Redesigning an antibody Fv against carbon monoxide dehydrogenase

The target is carbon monoxide dehydrogenase from Alphaproteobacteria, possibly a single domain of it: MPQIKQTFTVNHPRAIVWARFQDLPQVADCLPGASLADPVSAKHAGGRMTVKLGPVRADFTGTVDIDADEASYSGKITGSGIDKRHGSRAKGDIVYSLKETANGAATQVGVVVDYTLAGSLAQFARGGIVDAVADQICRDFATNLEAQLNAERERAVESAKDERRMDPAGTAVKPAPRRSNELNALGLIVSILRRKMQVLLGRA

The starting Fv, with heavy (HC) and light (LC) chains each numbered sequentially: VH: QVQLVESGGGLVQPGGSLRLSCAASGLTISDYFMNWVRQAPGKGLEWVSVIKPSGFTYYADSVKGRFTISRHNSKNTLYLEMNSLRPEDTAVYYCARNPDDFYFYFDVWGQGTTVTVSS VL: DIQLTQSPSSLSASVGDRVTITCQASQDLDGYSNWYQQKPGKAPKLLIYDDTNLHTGVPSRFSASGSGTDFTFTISSLQPEDIATYYCQHLDFIYNYQYTFGGGTKVEIK

Modelled complex:
């Protein structure tokens, strides 16, 4: 079973990063090209994801199930999906964990993905394309997440400053724009998440 | 030889409760998506619920909040706990398997057990 | 919710006739269709999976096709043992995690 391992750092405390990881709509905002279907819960999401893999546009429909463990600051995401146009199927298991760094000022995120890909899209796993896209997707996700959390922190600081000055004209912090050229790479992360759910976890 | 055998059906009054069982042999139920599918007298098939290998469950809207799917792995048995039963829940109840998490068709079915909800 | 409308609800045909059953989805499902046979008093039996594939042991007179919202199931030469009710089925990933069956088509011999 192919495996992807990624590590990145978010310059925010672990509790803040953990709380964000539990908010699926906001996590999905860091993954352009994704659309969630109702209902969305802490344990389940369904939806679509469009991914560009070189000359091929993959369009996955699928679901994920989420088992978060706050005591260990880790989670497990199990899922499967279909790209019928390319006769392809994916399943996978994603394990993520959060560790404190920089004396609690930052968070190291570790991600391990075990996946199975079948059908015509499986050829992209052989060429190293999936690994390269996964690297870019993790960098872009980390960048988007950092920007999202930074913007929230800046809004909180401006609100507190405005309150102190008795002038409520606080300035809305401009949301960090998502890069459109990165939508294809970020879209593949969601496809990989849908493909990487390990059925074997139900066997334990 | 793969086999699913349902039991626990019977006559129950509206508002009552009943627990169905599906004993499996020749397969390990925790490896598969295991389902309940029902068929009212003279009517078509209606999917009821699924439990995934991960333990996550899904329900048809018609039964959400009233029915609970579960399994006991060491007994290799699937369950459907039915509460607040209504006359429209009257049906033959089948357990059914998806072959693995790549495929969403039902390749193995039990013989069914009959539930009748009436006064 | 996704609805599957199966047509006709019943039909009668002679041995050797070509029989066609249609299944129409209320919207494009993106998933695969599957087809089942159910004889009176028996559990359903899988015939065709993933739009077009014959399940093991299923005679080649059975076939299916379709795309988008319209799917077709065909018996090329009806046999006496094909008296049954036939169902189409899909899984809806988009709106709910729901397996949906068509209403069924009862096939009889004249």
């Amino acid at each position: 079973m192919p495996q992807i391992k990624q590590t990145f750092t978010v310059n925010h405390p672990r509790a803040i990063v953990w709380a964000r990881f539990q908010d699926l709509p906001q996590v999905a905002d860091c993954l352009p090209g994704a659309s969630l279907a109702d209902p969305v819960s802490a344990k389940h999401a369904g939806g679509r994801m469009t991914v560009k893999l070189g000359p091929v546009r993959a369009d996955f429909t699928g679901t994920v199930d989420i088992d978060a463990d706050e005591a260990s600051y880790s989670g497990k995401i199990t899922g499967s999906g279909i790209d019928k146009r390319h006769g392809s199927r994916a399943k996978g298991d994603i394990v993520y964990s959060l560790k404190e760094t920089a004396n609690g000022a930052a968070t190291q995120v570790g991600v391990v993905v075990d996946y199975t890909l079948a059908g015509s899209l499986a050829q992209f796993a052989r060429g190293g394309i999936v690994d390269a896209v996964a690297d870019q997707i993790c960098r872009d996700f980390a960048t988007n997440l950092e920007a999202q959390l930074n913007a929230e922190r800046e809004r909180a600081v401006e609100s507190a400053k405005d309150e102190r000055r008795m002038d409520p004209a606080g300035t809305a912090v401009k949301p960090a724009p998502r890069r459109s050229n990165e939508l294809n790479a970020l879209g593949l992360i969601v496809s990989i998440l849908r493909r990487k759910m390990q059925v074997l976890l139900g066997r334990a | 030889q793969v086999q699913l055998v349902e039991s626990g059906g019977g006559l129950v009054q509206p508002g009552g409760s009943l627990r169905l069982s599906c004993a499996a042999s020749g397969l390990t139920i925790s490896d598969y998506f295991m389902n309940w599918v029902r068929q009212a007298p003279g009517k078509g098939l209606e999917w009821v619920s699924v439990i995934k290998p991960s333990g996550f469950t899904y329900y048809a809207d018609s039964v959400k909040g009233r029915f609970t799917i579960s399994r006991h792995n060491s007994k290799n048995t699937l369950y459907l706990e039915m509460n607040s039963l209504r006359p429209e829940d009257t049906a033959v109840y089948y357990c059914a398997r998806n072959p693995d998490d790549f495929y969403f068709y039902f390749d193995v079915w039990g013989q069914g057990t009959t539930v009748t909800v009436s006064s | 919710d996704i609805q599957l409308t199966q047509s006709p609800s019943s039909l009668s045909a002679s041995v050797g006739d070509r029989v066609t059953i249609t299944c129409q989805a209320s919207q494009d499902l993106d998933g695969y269709s599957n087809w089942y046979q159910q004889k009176p008093g028996k559990a359903p039996k899988l015939l065709i999976y993933d739009d077009t594939n014959l399940h093991t042991g299923v005679p080649s007179r059975f076939s299916a096709s379709g795309s988008g919202t319209d799917f077709t199931f065909t018996i090329s030469s009806l046999q006496p043992e094909d008296i049954a009710t036939y169902y189409c089925q899909h899984l809806d990933f988009i709106y709910n995690y729901q397996y949906t069956f068509g209403g069924g088509t009862k096939v009889e011999i004249k």

None of these binders has been made or tested, so all structures and binding effects are predictions.

Q: HC Y58, in CDR-H2, hydrogen-bonds to target H44 and D65, while LC Y97, in CDR-L3, rests on target T63. What happens with HC Y58I and LC Y97L?

A: Predicted affinity decreases sharply, and the starting design remains the incumbent. The variant cannot be placed reliably on the target. Both changes remove a ring and a hydroxyl, which may matter on this polar surface, but their effects cannot be separated.

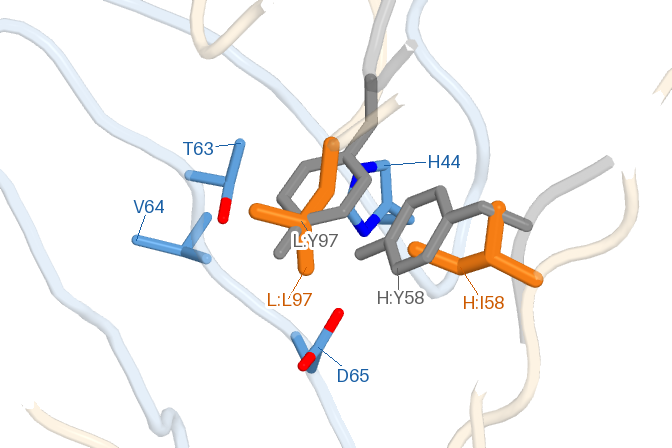
HC Y58I and LC Y97L near target H44, T63 and D65, with old side chains gray, new ones orange and target residues blue. Only one of the repeated predictions is pictured each time, with dashes for its possible hydrogen bonds; some don't hold up in repeat predictions, and the text doesn't count them.

Q: HC D31, in CDR-H1, has no stable contact, whereas LC F93, in CDR-L3, lies across target T61, G62, T63 and I82. How do HC D31W and LC F93Q fare together?

A: The variant scores far below the incumbent, and its binding mode is uncertain. Glutamine may be a poor replacement for a flat ring over the exposed backbone at G62, although the added tryptophan could also be responsible.

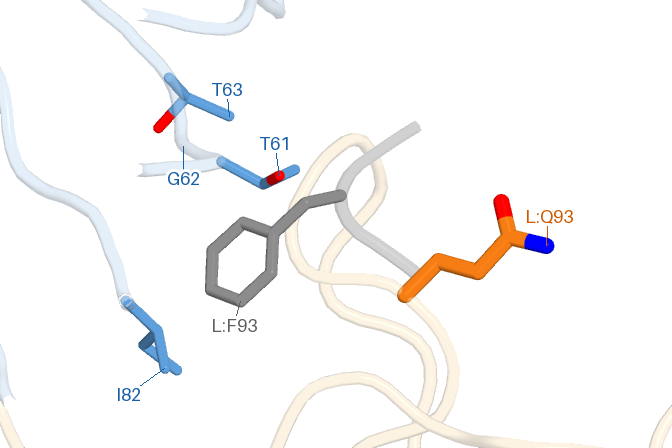
LC F93Q with target T61, G62, T63 and I82.

Q: In CDR-L3, LC I94 touches target T61, and LC Y95 grazes target A37, D38 and P39. What do LC I94W and Y95L do?

A: The calculation strongly disfavors them and finds no dependable pose. Tryptophan may be too bulky here, or the loop may need its tyrosine.

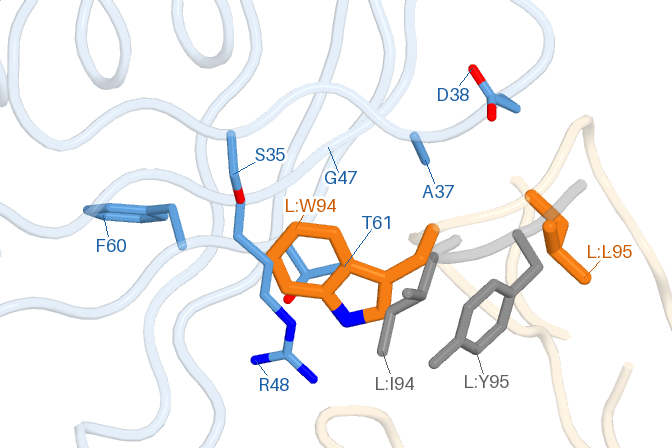
LC I94W and Y95L laid onto the earlier design's pose, near target A37, D38, G47, R48 and T61.

Q: What about LC I94L alone, at that same contact with target T61?

A: Predicted affinity increases, and this variant becomes the incumbent. Leucine keeps T61 and also reaches target A37, G47 and R48. It branches farther from the backbone than isoleucine, which probably suits the space beside these residues. Elsewhere, HC F56 gains contact with target D67, and HC F104 eases away from target I82.

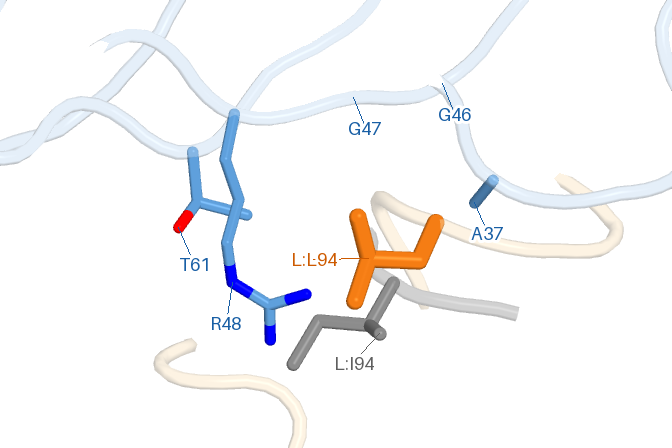
LC I94L with target A37, G46, G47, R48 and T61.

Q: LC D30, in CDR-L1, forms a salt bridge with target R48, and HC Y58 packs and hydrogen-bonds against target H44 and D65. What follows from HC Y58L with LC D30T?

A: The pair is predicted to diminish binding and is dropped. Leucine only brushes H44, threonine touches target T61 but loses the salt bridge, and HC F56 leaves target D67. Either loss of polar pairing could explain the result.

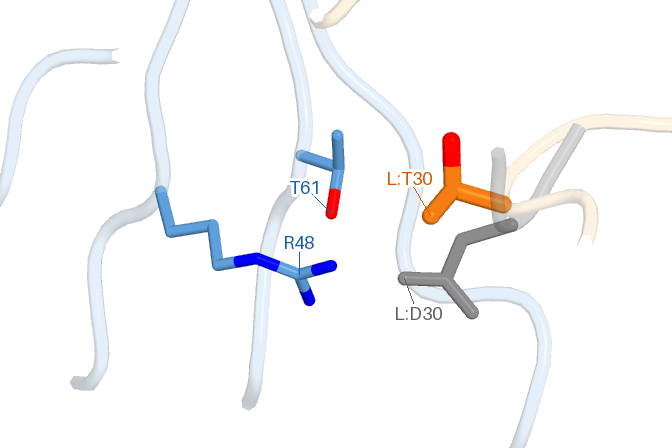
LC D30T with target R48 and T61.

Q: HC S54, in CDR-H2, just skims target T78. How does HC S54R perform alongside LC D30E, at the salt bridge to target R48?

A: This variant scores above the incumbent and replaces it. Arginine packs against and hydrogen-bonds to T78 and forms a salt bridge with target D93, despite lying near the positive target K76. Glutamate retains R48 and adds packing and a hydrogen bond with target T61. Longer reach plausibly helps at both sites, though neither change is tested alone.

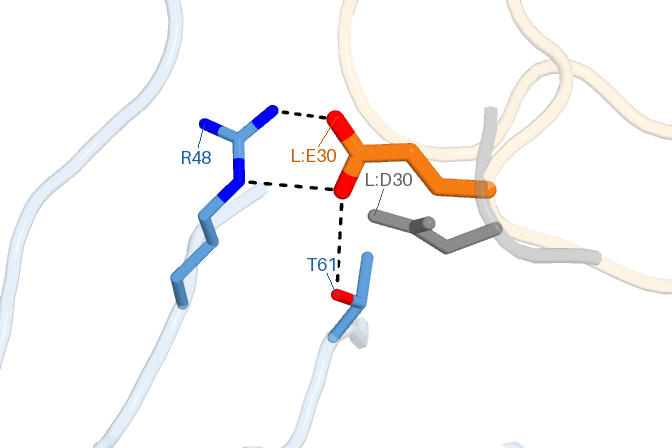
LC D30E with target R48 and T61.

Q: What if HC Y58R replaces the tyrosine that meets target H44 and D65?

A: Predicted affinity decreases, so tyrosine stays. Arginine leans on H44 but makes neither hydrogen bond, nor a salt bridge with D65. HC R54 shifts its packing from target T78 to D93, and LC F93 loses target T61. The position of the tyrosine hydroxyl seems to matter more than complementary charge.

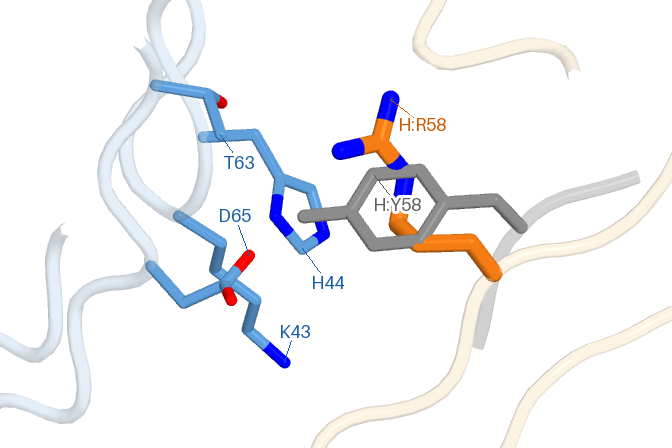
HC Y58R with target K43, H44, T63 and D65.

Q: HC F56, in CDR-H2, covers target D65, I66 and D67. What does HC F56Y do?

A: It scores below the incumbent. Tyrosine keeps only the D65 contact, suggesting that the extra hydroxyl moves the ring out of its close fit.

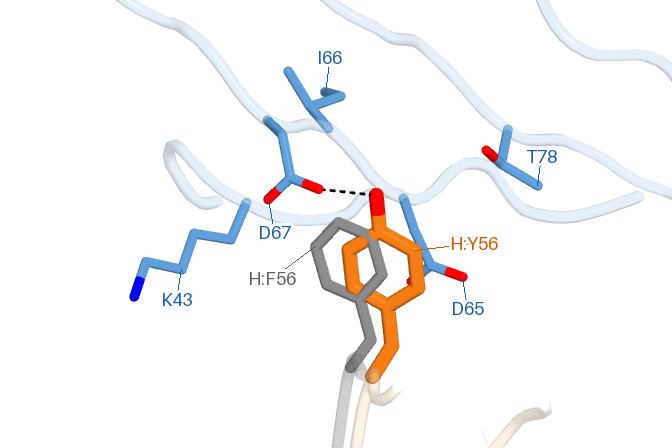
HC F56Y with target K43, D65, I66 and D67.

Q: HC F102, in CDR-H3, spreads over target R89, A90, K91, T116 and A118. How does HC F102L compare?

A: Predicted affinity is essentially unchanged, and the incumbent stands. Leucine gives up T116 and A118 but holds the rest, and a backbone hydrogen bond to R89 appears. These may offset each other, so a ring seems optional here.

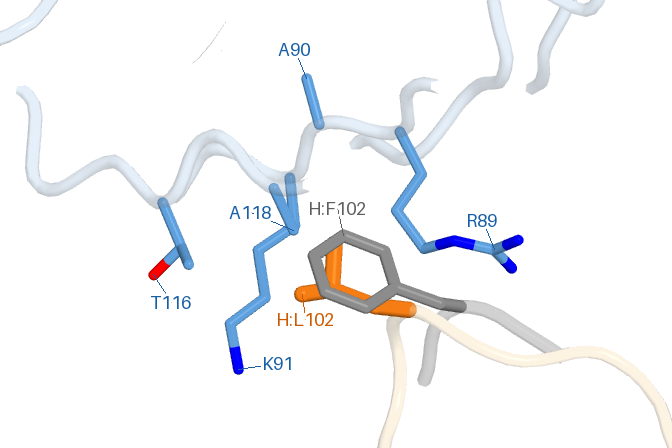
HC F102L with target R89, A90, K91, T116 and A118.

Q: HC R54 engages target T78 and D93, and HC F56 lies along target D65 to D67. What comes of combining HC R54N and F56Y?

A: The calculation disfavors the combination. Asparagine trades its predecessor's contacts for a hydrogen bond to D65. Tyrosine touches target K43 and D65 and hydrogen-bonds to the I66 backbone, but loses D67. LC N96 and Y97 gain hydrogen bonds to target H44 and T63, while HC Y58 and LC Y95 lose some packing. The new bonds apparently fail to compensate, and since F56Y also scores lower alone, the share due to R54N is unclear.

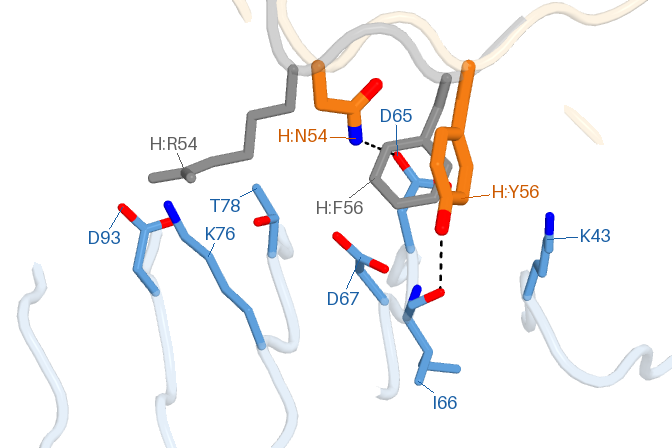
HC F56Y and R54N with target K43, D65, I66, D67, T78 and D93.

Q: LC E30 contacts target R48 and T61, and LC Y95 sits against target A37. What is the effect of LC E30D with Y95R?

A: Predicted affinity decreases steeply. Aspartate keeps the salt bridge and T61 packing but loses the hydrogen bond, while arginine leaves A37 and scarcely reaches target D38 and P39. Earlier incumbents carry aspartate, which casts suspicion on Y95R without isolating it.

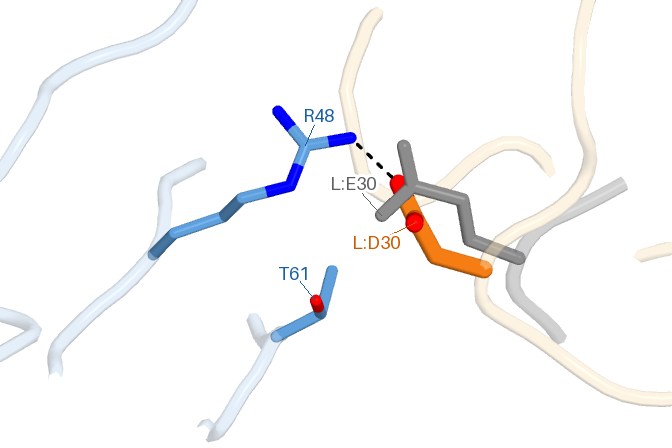
LC E30D with target R48 and T61.

Q: LC Y32, in CDR-L1, nestles against target I82, K84 and R89. What happens when LC Y32P accompanies HC F56M, which replaces the ring on target D65 to D67?

A: The variant scores far below the incumbent, with no trustworthy placement. Both sites lose aromatic surface, and proline may also distort the loop that presents LC E30 and G31 to the target.

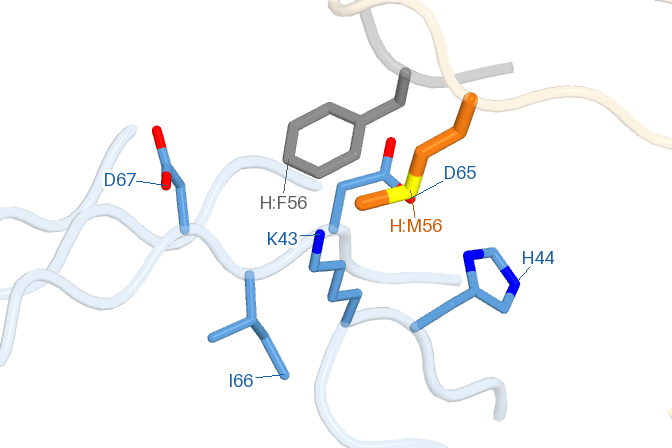
HC F56M with target K43, H44, D65, I66 and D67.

Q: In CDR-H3, HC D100 lightly touches target K91, and HC F104 lightly touches target S80 and I82. How do HC D100G and F104Y fare?

A: They are predicted to diminish binding greatly. Tyrosine gains a hydrogen bond to S80, and glycine makes no lasting contact. These small differences do not explain the drop, though glycine might loosen the loop, and it removes a negative charge near K91.

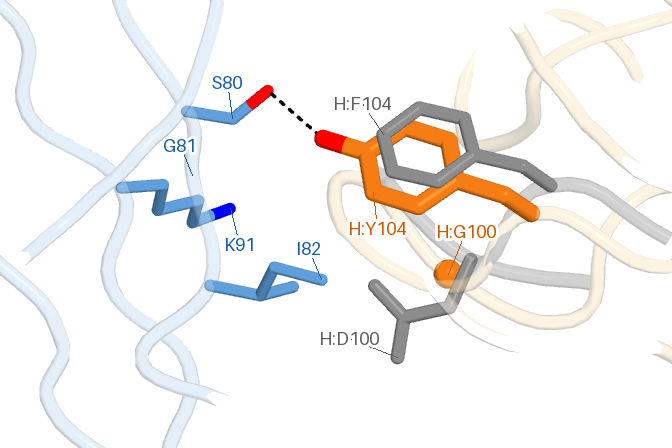
HC F104Y and D100G with target S80, G81, I82 and K91.

Q: HC P53, in CDR-H2, has no persistent contact, while HC F102 covers target R89 to K91, T116 and A118. What do HC P53T and F102M produce?

A: The calculation favors this variant, making it the incumbent. Methionine keeps all of that patch except A118, and its backbone hydrogen-bonds to R89. Threonine stays off the target, but neighboring HC R54 no longer sits close to target K76. A flexible fit in CDR-H3, relaxation of CDR-H2, or both could contribute.

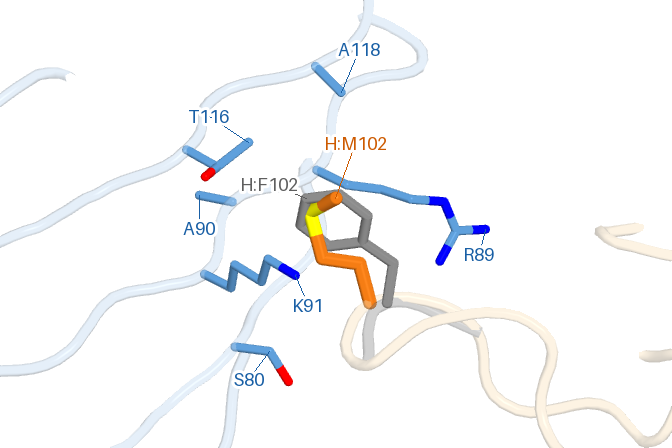
HC F102M with target S80, R89, A90, K91, T116 and A118.

Q: Which design is best overall?

A: The one carrying HC P53T, S54R and F102M with LC D30E and I94L. It scores far above the start, and its interface is modelled with confidence.

Its sequence is: VH: QVQLVESGGGLVQPGGSLRLSCAASGLTISDYFMNWVRQAPGKGLEWVSVIKTRGFTYYADSVKGRFTISRHNSKNTLYLEMNSLRPEDTAVYYCARNPDDMYFYFDVWGQGTTVTVSS VL: DIQLTQSPSSLSASVGDRVTITCQASQDLEGYSNWYQQKPGKAPKLLIYDDTNLHTGVPSRFSASGSGTDFTFTISSLQPEDIATYYCQHLDFLYNYQYTFGGGTKVEIK

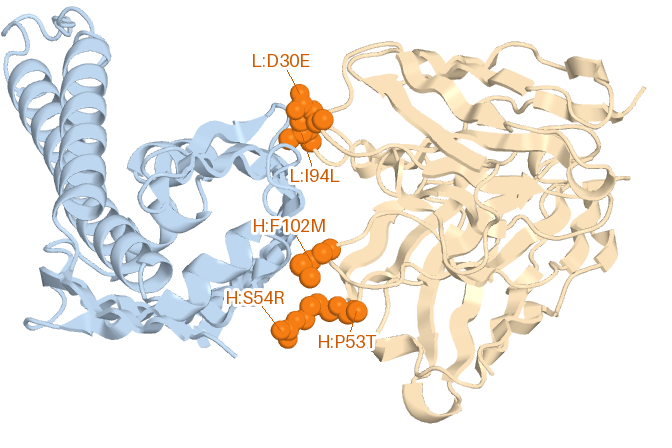
The final complex, with the target pale blue, the binder pale orange and side chains that differ from the start as orange spheres.

Q: What does this target want from a binder?

A: The predictions favor opposite charges arranged around close packing on the target's strands. In the final model, LC E30, D50 and D51 pair with target R48, R89 and K84 respectively, and HC D100 with target K91. HC K52 and R54 pair with target D65 and D93.

Single changes support phenylalanine at HC 56 along target D65 to D67, tyrosine at HC 58 by target H44 and D65, and leucine at LC 94 by target A37 and G47. HC 102 accepts several sizeable nonpolar side chains over target R89 to K91. Paired changes suggest, less firmly, keeping the rings of LC Y32, F93, Y95 and Y97.

The calculations argue against replacing these aromatics, adding a hydroxyl at HC 56, or introducing glycine at HC 100 or proline at LC 32, though those last changes come only in pairs. An extra hydrogen bond is no guarantee of higher predicted affinity, especially when it costs packing.